Tuning an antibody against a cellobiose transporter subunit

The target is subunit IIB of a PTS cellobiose transporter from Lactobacillales, part of a bacterial system that phosphorylates sugars as it imports them. The site spans helices and a loop, where a hydrophobic patch of valine, isoleucine, proline and methionine lies beside polar and charged side chains.

Target sequence: MKRALIICAGGMSSSLIAKKTTDYLQGKGKDIELDATSQSQGAKMIEKDEFDLYLVSPQTKMYFSSLEKAANKKGKPIVNIPPQAYVPIPMGIEKMAKLVENNI

The binder is an antibody Fv with chains VH and VL, and it starts as: VH: QVQLVQSGAEVKKPGASVKVSCKASGYTFTDYFMNWMRQAPGQGLEWMGWIDPEYGLATYADKFQGRVTFTLDTSISTAYMELSRLRSDDTAVYYCARFDLRADKQRDYWGQGTLVTVSS VL: DVVMTQSPLSLPVTLGQPASISCRSSQSLLPNISITFFHWYLQKPGQSPQLLIYLVSNRYSGVPDRFSGSGSGTDFTLKISRVEAEDVGVYYCMQLLYIPLTFGQGTKLEIK

Structure prediction before any mutation:
Amino acid sequence: MKRALIICAGGMSSSLIAKKTTDYLQGKGKDIELDATSQSQGAKMIEKDEFDLYLVSPQTKMYFSSLEKAANKKGKPIVNIPPQAYVPIPMGIEKMAKLVENNI
Amino acid sequence: QVQLVQSGAEVKKPGASVKVSCKASGYTFTDYFMNWMRQAPGQGLEWMGWIDPEYGLATYADKFQGRVTFTLDTSISTAYMELSRLRSDDTAVYYCARFDLRADKQRDYWGQGTLVTVSS
Amino acid sequence: DVVMTQSPLSLPVTLGQPASISCRSSQSLLPNISITFFHWYLQKPGQSPQLLIYLVSNRYSGVPDRFSGSGSGTDFTLKISRVEAEDVGVYYCMQLLYIPLTFGQGTKLEIK
């Protein structure tokens, strides 16, 4: 099971996007699970080293450089989520799933 | 400013294929899905599917699965819709459209439409 | 497939009078989020469709405030407080929550 973590401003949208993207990927036979955390917990979660990919939400893009330093210390990829992938409907979920597959 | 410019009208015989082009300008082509719709004369709008130009990944409505193919030429920011084994009830205006689904920045752009007439 | 059912399909209106168009979806468009991916389009004669109201109730750029949208779940309404000659055309509702994306049948608004 590969695991990816969305680092976000909080709220229900990131958890919903994580769930829908997980369901989409597993429905395609991909053994990948997404989860979400707040940006205030982002560095701590990276330090735990329990994920294979980190995804930074559009709303928390300003924190990318510091999160990137933490991910690089663990040798793990980290990417920004484009705004069109951060929408919990089929078009957005397809784009998010492809982003995860190409970077995990 | 964003523009979607489609190829000109086509007249086809039943059994033939048609390929409609949609040239995009004024934005980064690979950032947005390209949607295809059609509208038979005097009828409503029907979604045919979409393609993600970043990855070349197409999704087709079940009704068109097996007859429609979406393709791209990203070097000229152009999307294509090809419909095969044409029937007279495929006579319609075909549209490309770029939707922006963000709640705070809704921007819709539609091509001008391409009339495809299928007649024997 | 989510069926979007509009009423009426033909809407003759006297200039300056109000108009109302109903759209009903065969499934709720409120699965488990506060955002409802439901839009209204206007197709004027000889033109491509134009976005009119997005996410139920938000007027698109350049749309006059005499247009308003409301609704939730399965029942949605577009209202025009005072119909003008430029409002002539076919109005479509659309949902974007489920694949395939689906439109209503259209409501043809005419000045009588």

Nothing here was tested at the bench: the structures and all effects on binding are computed. Numbering runs sequentially along each chain and follows no antibody scheme. Each design is made from the best one so far, the incumbent, and compared with it.

Were the binder to carry VH Leu101 to Val in CDR-H3 and VL Asn32 to Thr in CDR-L1, how would it fare against the starting antibody?

Result: Likely better, and it becomes the incumbent. VH Val101 keeps the leucine's contacts with target Val87, Ile89 and Met91, and also meets target Gln84, forming a backbone hydrogen bond. VL Thr32 rests against target Leu16, which the asparagine only grazed, and VL Ile33 gains contact with target Ser13. The shorter valine may let its loop settle closer, but either mutation could supply the gain.

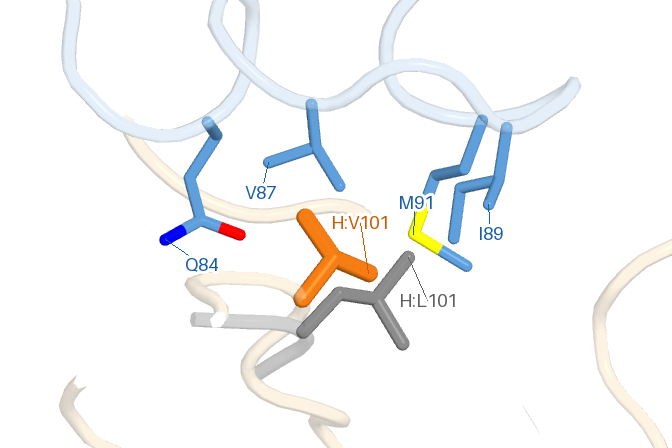
VH Leu101 to Val beside target Gln84, Val87, Ile89 and Met91, with the old side chain gray, the new one orange and target residues blue. Dashes in these pictures mark polar contacts in a single prediction; a bond that most other predictions lack is treated as absent in the text.

Is the design with VL Thr32 to Glu and VL Ile33 to Leu, both in CDR-L1, a stronger binder?

Result: No, it is predicted to be weaker, and the incumbent stays. There, VL Thr32 lies against target Leu16, and VL Ile33 against target Ser13 and Pro88. The new design cannot be placed reliably, so its contacts are unknown. A charge beside a leucine is one plausible cost.

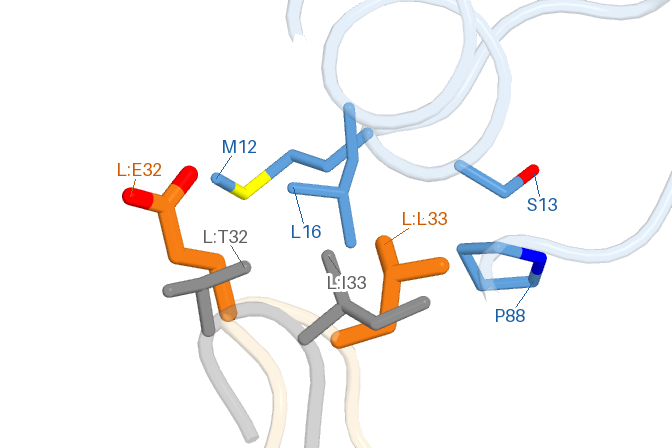
VL Thr32 to Glu and VL Ile33 to Leu, with target Met12, Ser13, Leu16 and Pro88.

Assume VH Asn35 to Gly in CDR-H1 and VH Tyr55 to Gln in CDR-H2 are introduced. Is binding predicted to drop?

Result: Yes, it is predicted to drop steeply, and neither is kept. In the incumbent, VH Asn35 only brushes target Met91, while VH Tyr55 leans on target Lys98. No dependable structure emerges for the mutant. Glycine may loosen the loop's base, and glutamine lacks a flat ring to lay along the lysine.

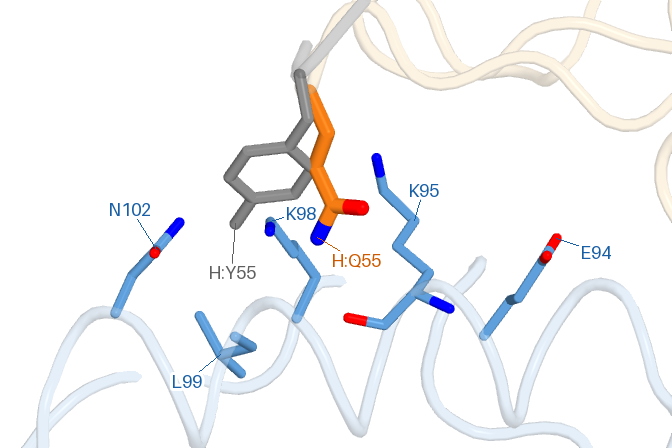
VH Tyr55 to Gln, laid onto the earlier design's pose, with target Glu94, Lys95, Lys98, Leu99 and Asn102.

With VH Arg102 to Ser in CDR-H3 and VL Ile99 to Lys in CDR-L3, how would the binder compare with the incumbent?

Result: It is predicted to be far better, and both mutations carry forward. VH Ser102 touches target Pro83 as the arginine did. VL Lys99 preserves the contact with target Pro90 and adds a salt bridge to target Glu94, though VH Val101 stops nestling against target Gln84. Lysine offers both a hydrocarbon stem and a charged tip, which seems to suit this spot, but removing the bulky arginine may matter too.

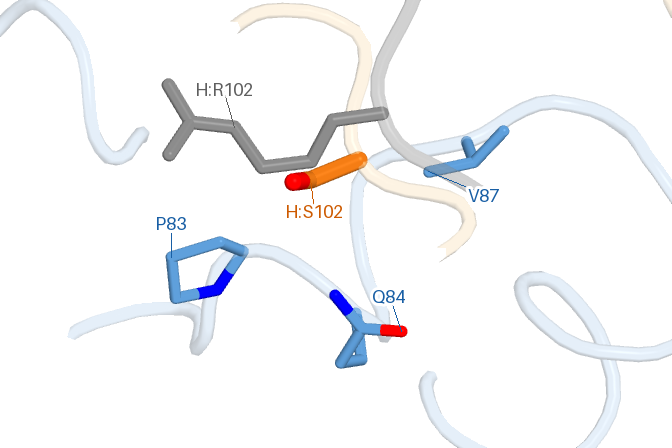
VH Arg102 to Ser, with target Pro83, Gln84 and Val87.

Does VH Ala103 to Leu, in CDR-H3, make a stronger binder?

Result: No, it is expected to bind about as well, so alanine stays. The alanine has no steady contact, whereas leucine reaches target Val87. An added hydrophobic contact need not bring a net gain.

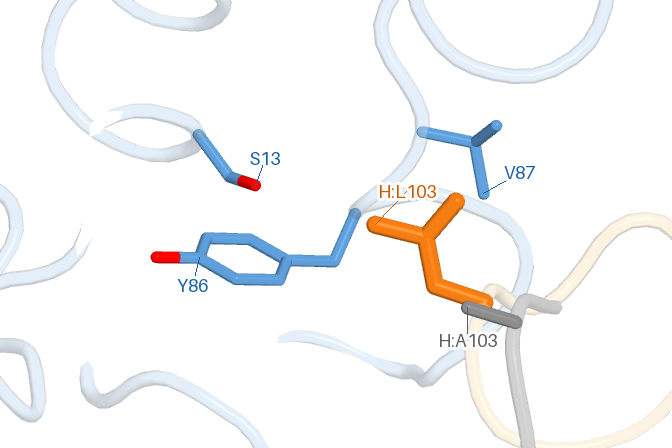
VH Ala103 to Leu, with target Ser13, Tyr86 and Val87.

Suppose VH Ala103 to Leu comes together with VL Ser34 to Gly in CDR-L1. Does predicted binding fall?

Result: No, it is predicted to stay level, and the incumbent remains. VH Leu103 again reaches target Val87, and neither serine nor glycine at VL position 34 engages the target consistently. Both positions appear tolerant of these changes.

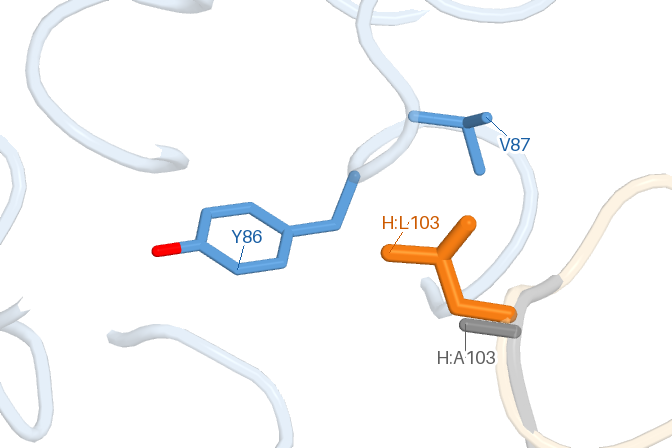
VH Ala103 to Leu, with target Tyr86 and Val87.

How would a binder carrying VH Tyr32 to Phe, in CDR-H1, fare?

Result: Likely on par with the incumbent, which is retained. Both rings sit against target Gln84. Since this mutation removes only the hydroxyl, that group appears dispensable.

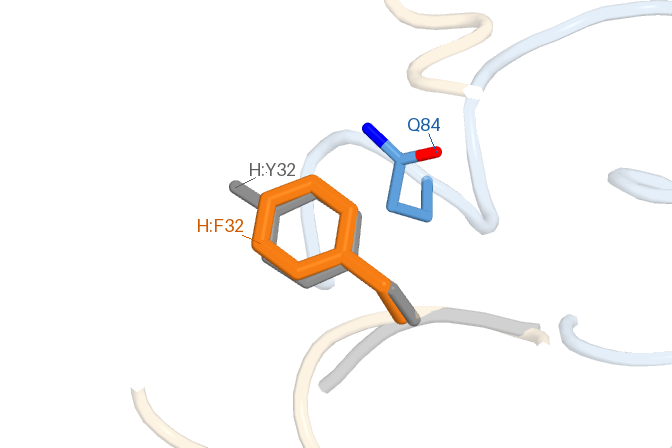
VH Tyr32 to Phe, with target Gln84.

Is binding stronger with VH Tyr55 to Lys in CDR-H2 and VL Phe37 to Leu in CDR-L1?

Result: No, it is computed to be far weaker, and the pair is discarded. The incumbent sets VH Tyr55 against target Lys98 and Asn102, and VL Phe37 against target Val87 and Ile89. The mutant's placement is uncertain. The new lysine might repel target Lys98, and leucine might cover the hydrophobic loop less fully.

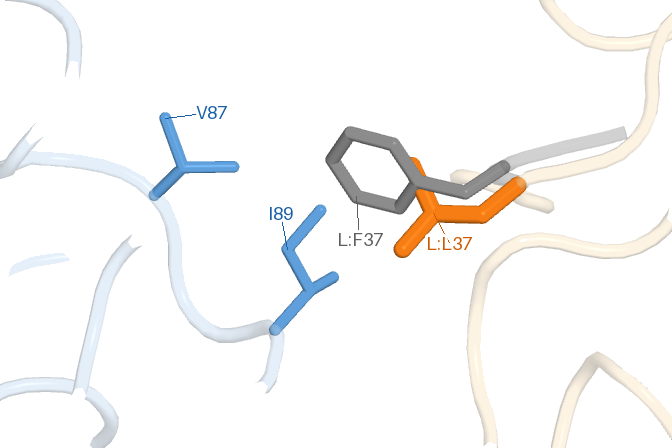
VL Phe37 to Leu, laid onto the earlier design's pose, with target Val87 and Ile89.

Assume VH Asp100 to Gly in CDR-H3 and VL Leu97 to Tyr in CDR-L3. Is binding expected to drop?

Result: Yes, a large drop is predicted, so the incumbent stands. VL Leu97 only skims target Ile89 and Pro90, and the tyrosine finds a hydrogen bond to target Lys20. However, VH Gly100 gives up the aspartate's hydrogen bond to target Gln84, while VH Val101 loses both its backbone bond to that glutamine and its contact with target Met91. The new bond apparently cannot offset a disturbed CDR-H3.

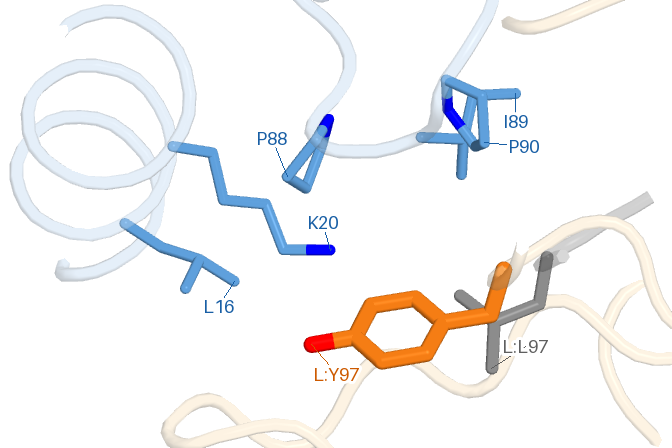
VL Leu97 to Tyr, with target Leu16, Lys20, Pro88, Ile89 and Pro90.

Were CDR-L1 to carry VL Thr32 to Val and VL Ile33 to Phe, how would the binder do?

Result: Likely worse, and neither is adopted. VL Thr32 now only grazes target Met12 and Leu16, whereas valine meets target Pro88. VL Ile33 touches target Met12 and Pro88, and phenylalanine keeps the methionine while trading the proline for target Ser13 and Leu16. These contacts do not explain the decline.

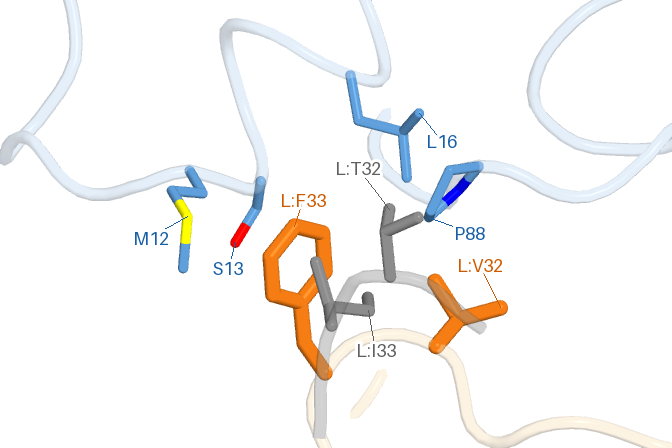
VL Thr32 to Val and VL Ile33 to Phe, with target Met12, Ser13, Leu16 and Pro88.

Is the design with VH Asp100 to His in CDR-H3 and VL Ile33 to Trp in CDR-L1 a stronger binder?

Result: No, it is modelled as much weaker and is set aside. VH His100 loses the hydrogen bond to target Gln84, and VL Trp33 lies on target Leu16 instead of Met12 and Pro88. VH Phe33 gains contact and a backbone bond with target Gln84, but VH Val101 loses its own backbone bond there, and VH Trp50 and VH Thr59 lose their hydrogen bonds to target Glu94. Such scattered changes suggest that the larger side chains shift the whole interface.

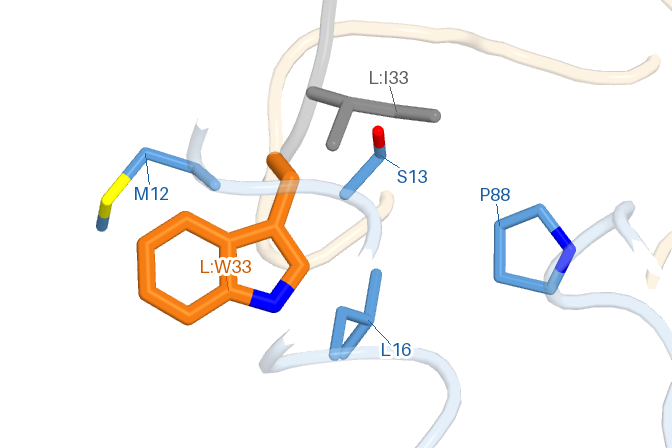
VL Ile33 to Trp, with target Met12, Ser13, Leu16 and Pro88.

Suppose VH Phe33 to Glu in CDR-H1 joins VH Val101 to Phe in CDR-H3. Is binding predicted to fall?

Result: Yes, it is predicted to fall sharply, leaving the incumbent in place. The original residues both touch target Met91, with VH Phe33 also against target Lys95 and VH Val101 engaging target Gln84, Val87 and Ile89. The mutant yields no trustworthy arrangement. Burying a charge beside methionine could hurt, as could forcing a ring into the valine's space.

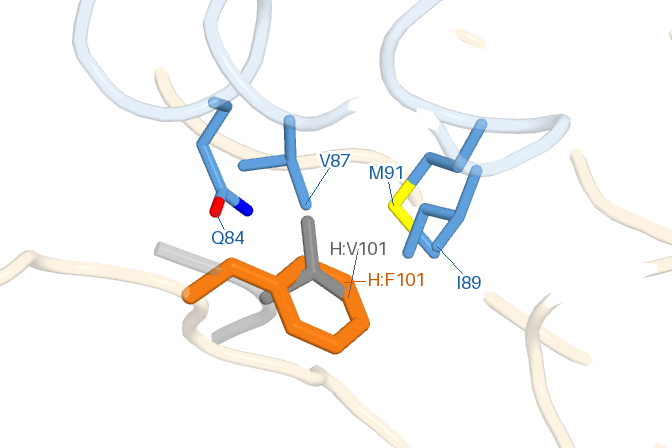
VH Val101 to Phe, with target Gln84, Val87, Ile89 and Met91.

How would the binder fare with VH Phe33 to Thr in CDR-H1 and VL Phe37 to Met in CDR-L1?

Result: Likely far worse, so both phenylalanines stay. VH Thr33 holds target Met91 but loses Lys95, and VL Met37 holds target Ile89 but loses Val87. Each ring seems to span neighbors that its replacement cannot, although their separate costs are unknown.

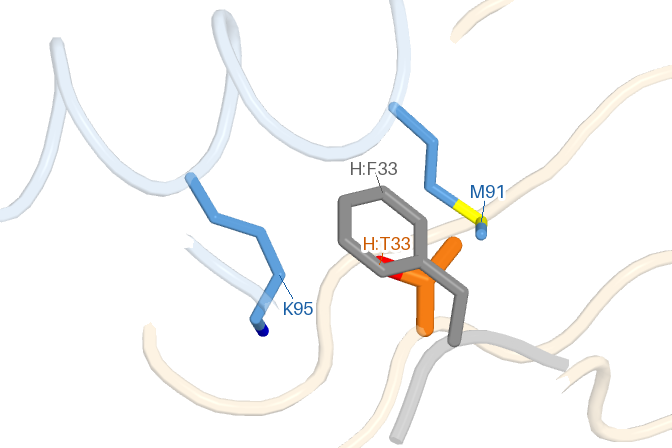
VH Phe33 to Thr, with target Met91 and Lys95.

Does VL Tyr60 to Glu, in CDR-L2, give a stronger binder?

Result: Yes, it is predicted to be stronger, and it becomes the incumbent. Neither side chain makes lasting contact with the target. Elsewhere, VL Leu96 comes to rest on target Ile89. An indirect structural or electrostatic effect is possible, but the contacts do not establish a cause.

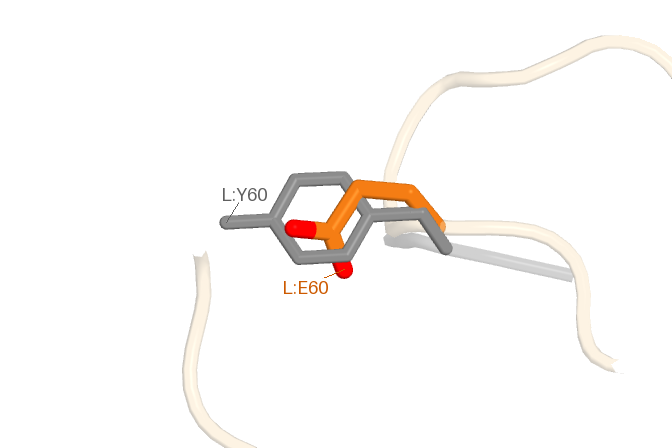
VL Tyr60 to Glu, with no target residue close enough to be drawn.

Assume VH Trp50 to Val in CDR-H2 and VL Leu97 to Val in CDR-L3. Does predicted binding drop?

Result: Yes, it is predicted to drop a long way, and the design is rejected. VH Trp50 covers target Pro90, Met91 and Glu94 and hydrogen bonds to the glutamate, while valine reaches only the methionine. VL position 97 goes from skimming target Pro88, Ile89 and Pro90 to skimming just Pro90. The hydrogen bonds from VH Thr59 to target Glu94 and VH Asp100 to target Gln84 also vanish, as does the contact of VH Tyr55 with target Asn102, despite new packing by VH Phe33 and VH Asp52. Losing the indole is the likelier cause, though it is not isolated.

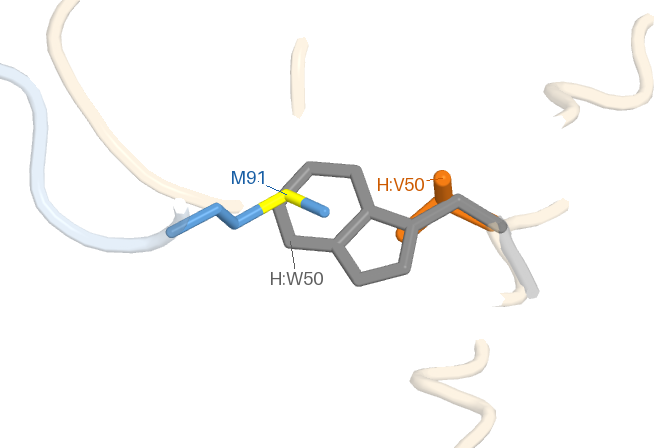
VH Trp50 to Val, with the old binder laid onto the new pose, beside target Met91.

Were the binder to carry VH Tyr32 to His in CDR-H1 and VL Lys99 to Val in CDR-L3, how would it compare?

Result: Likely far worse, and the incumbent holds. VH His32 still touches target Gln84, and VL Val99 still touches target Pro90. Around target Glu94, however, VH Phe33 gains contact, VH Trp50 loses its packing, and VH Asp52 brings a like charge close. VH Val101 also loses its backbone bond to target Gln84, and VH Ser102 leaves target Pro83. The lysine may help balance these acidic groups, even though the incumbent no longer shows its salt bridge.

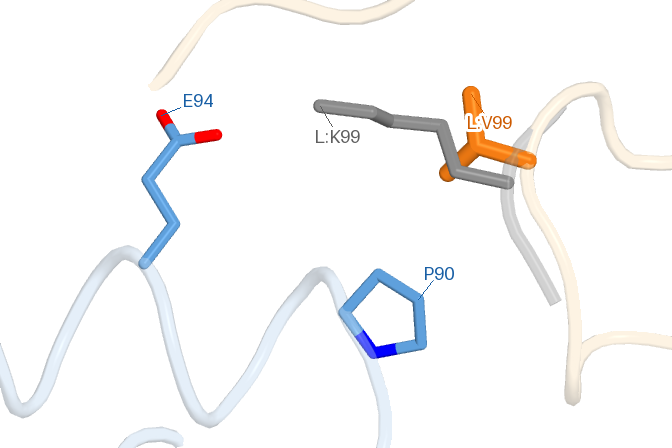
VL Lys99 to Val, with target Pro90 and Glu94.

Is the design with VH Phe33 to Leu in CDR-H1 and VL Leu97 to Ile in CDR-L3 a stronger binder?

Result: No, it is predicted to be far weaker and is not kept. VH Leu33 retains target Met91 but loses Lys95, and VL Ile97 keeps only a glancing contact with target Pro90. VH Phe99 gains target Met91 and VL Lys99 gains target Glu94, but VH Trp50 lets go of that glutamate and VH Asp100 loses its bond to target Gln84. Preserving hydrophobic character seems insufficient when shape changes.

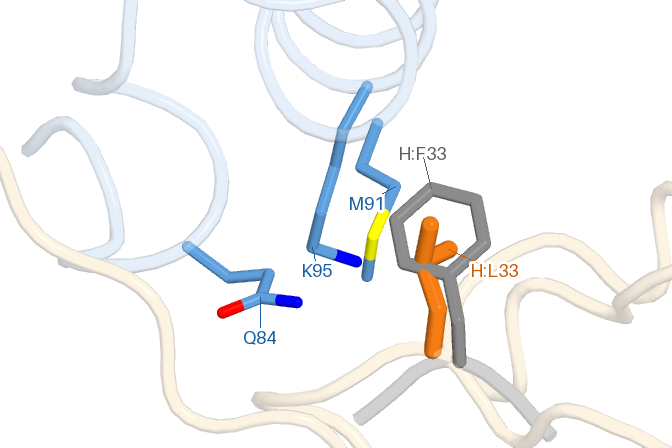
VH Phe33 to Leu, with target Gln84, Met91 and Lys95.

The best design overall carries VH Leu101 to Val, VH Arg102 to Ser, VL Asn32 to Thr, VL Tyr60 to Glu and VL Ile99 to Lys. It is predicted to bind far better than the start, and its interface is modelled with confidence.

Final sequence: VH: QVQLVQSGAEVKKPGASVKVSCKASGYTFTDYFMNWMRQAPGQGLEWMGWIDPEYGLATYADKFQGRVTFTLDTSISTAYMELSRLRSDDTAVYYCARFDVSADKQRDYWGQGTLVTVSS VL: DVVMTQSPLSLPVTLGQPASISCRSSQSLLPTISITFFHWYLQKPGQSPQLLIYLVSNRESGVPDRFSGSGSGTDFTLKISRVEAEDVGVYYCMQLLYKPLTFGQGTKLEIK

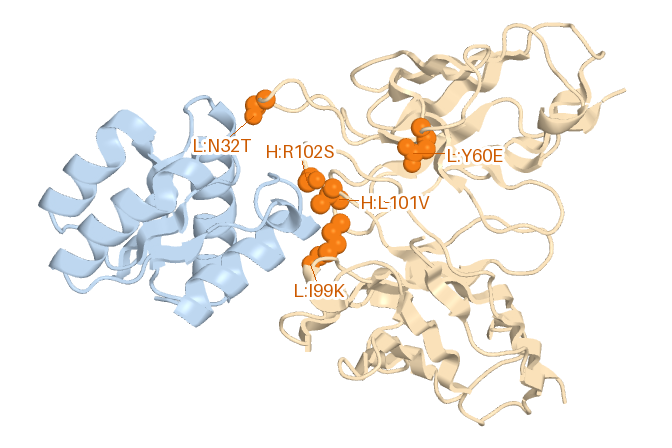
The whole final complex, with the target pale blue, the binder pale orange and the side chains that differ from the start as orange spheres.

The predictions favor a binder that covers the target's hydrophobic stretch from Val87 to Met91 with well-fitted side chains. Aromatic rings do much of this: VL Phe37 over target Val87 and Ile89, VH Trp50 over target Pro90 and Met91, and VH Phe33 between target Met91 and Lys95. Compact, branched residues suit VH position 101 and VL position 33, while VH Tyr55 extends the interface to target Lys98 and Asn102.

Around that core, they favor matched polar partners. Target Gln84 hydrogen bonds with VH Asp100, VH Ser102 and the VH Val101 backbone. Target Glu94 accepts hydrogen bonds from VH Trp50 and VH Thr59, with VL Lys99 nearby, and target Lys95 pairs with VH Asp52 and VH Glu54. Away from the contact surface, glutamate is preferred to tyrosine at VL position 60.

The predictions argue against replacing the central rings, removing VH Asp100 or VL Lys99, and enlarging VL Ile33. Those warnings all come from paired mutations, so they are firmest as a general rule: preserve the aromatic cover and the bonds to target Gln84 and Glu94 before reaching for new contacts at the edge.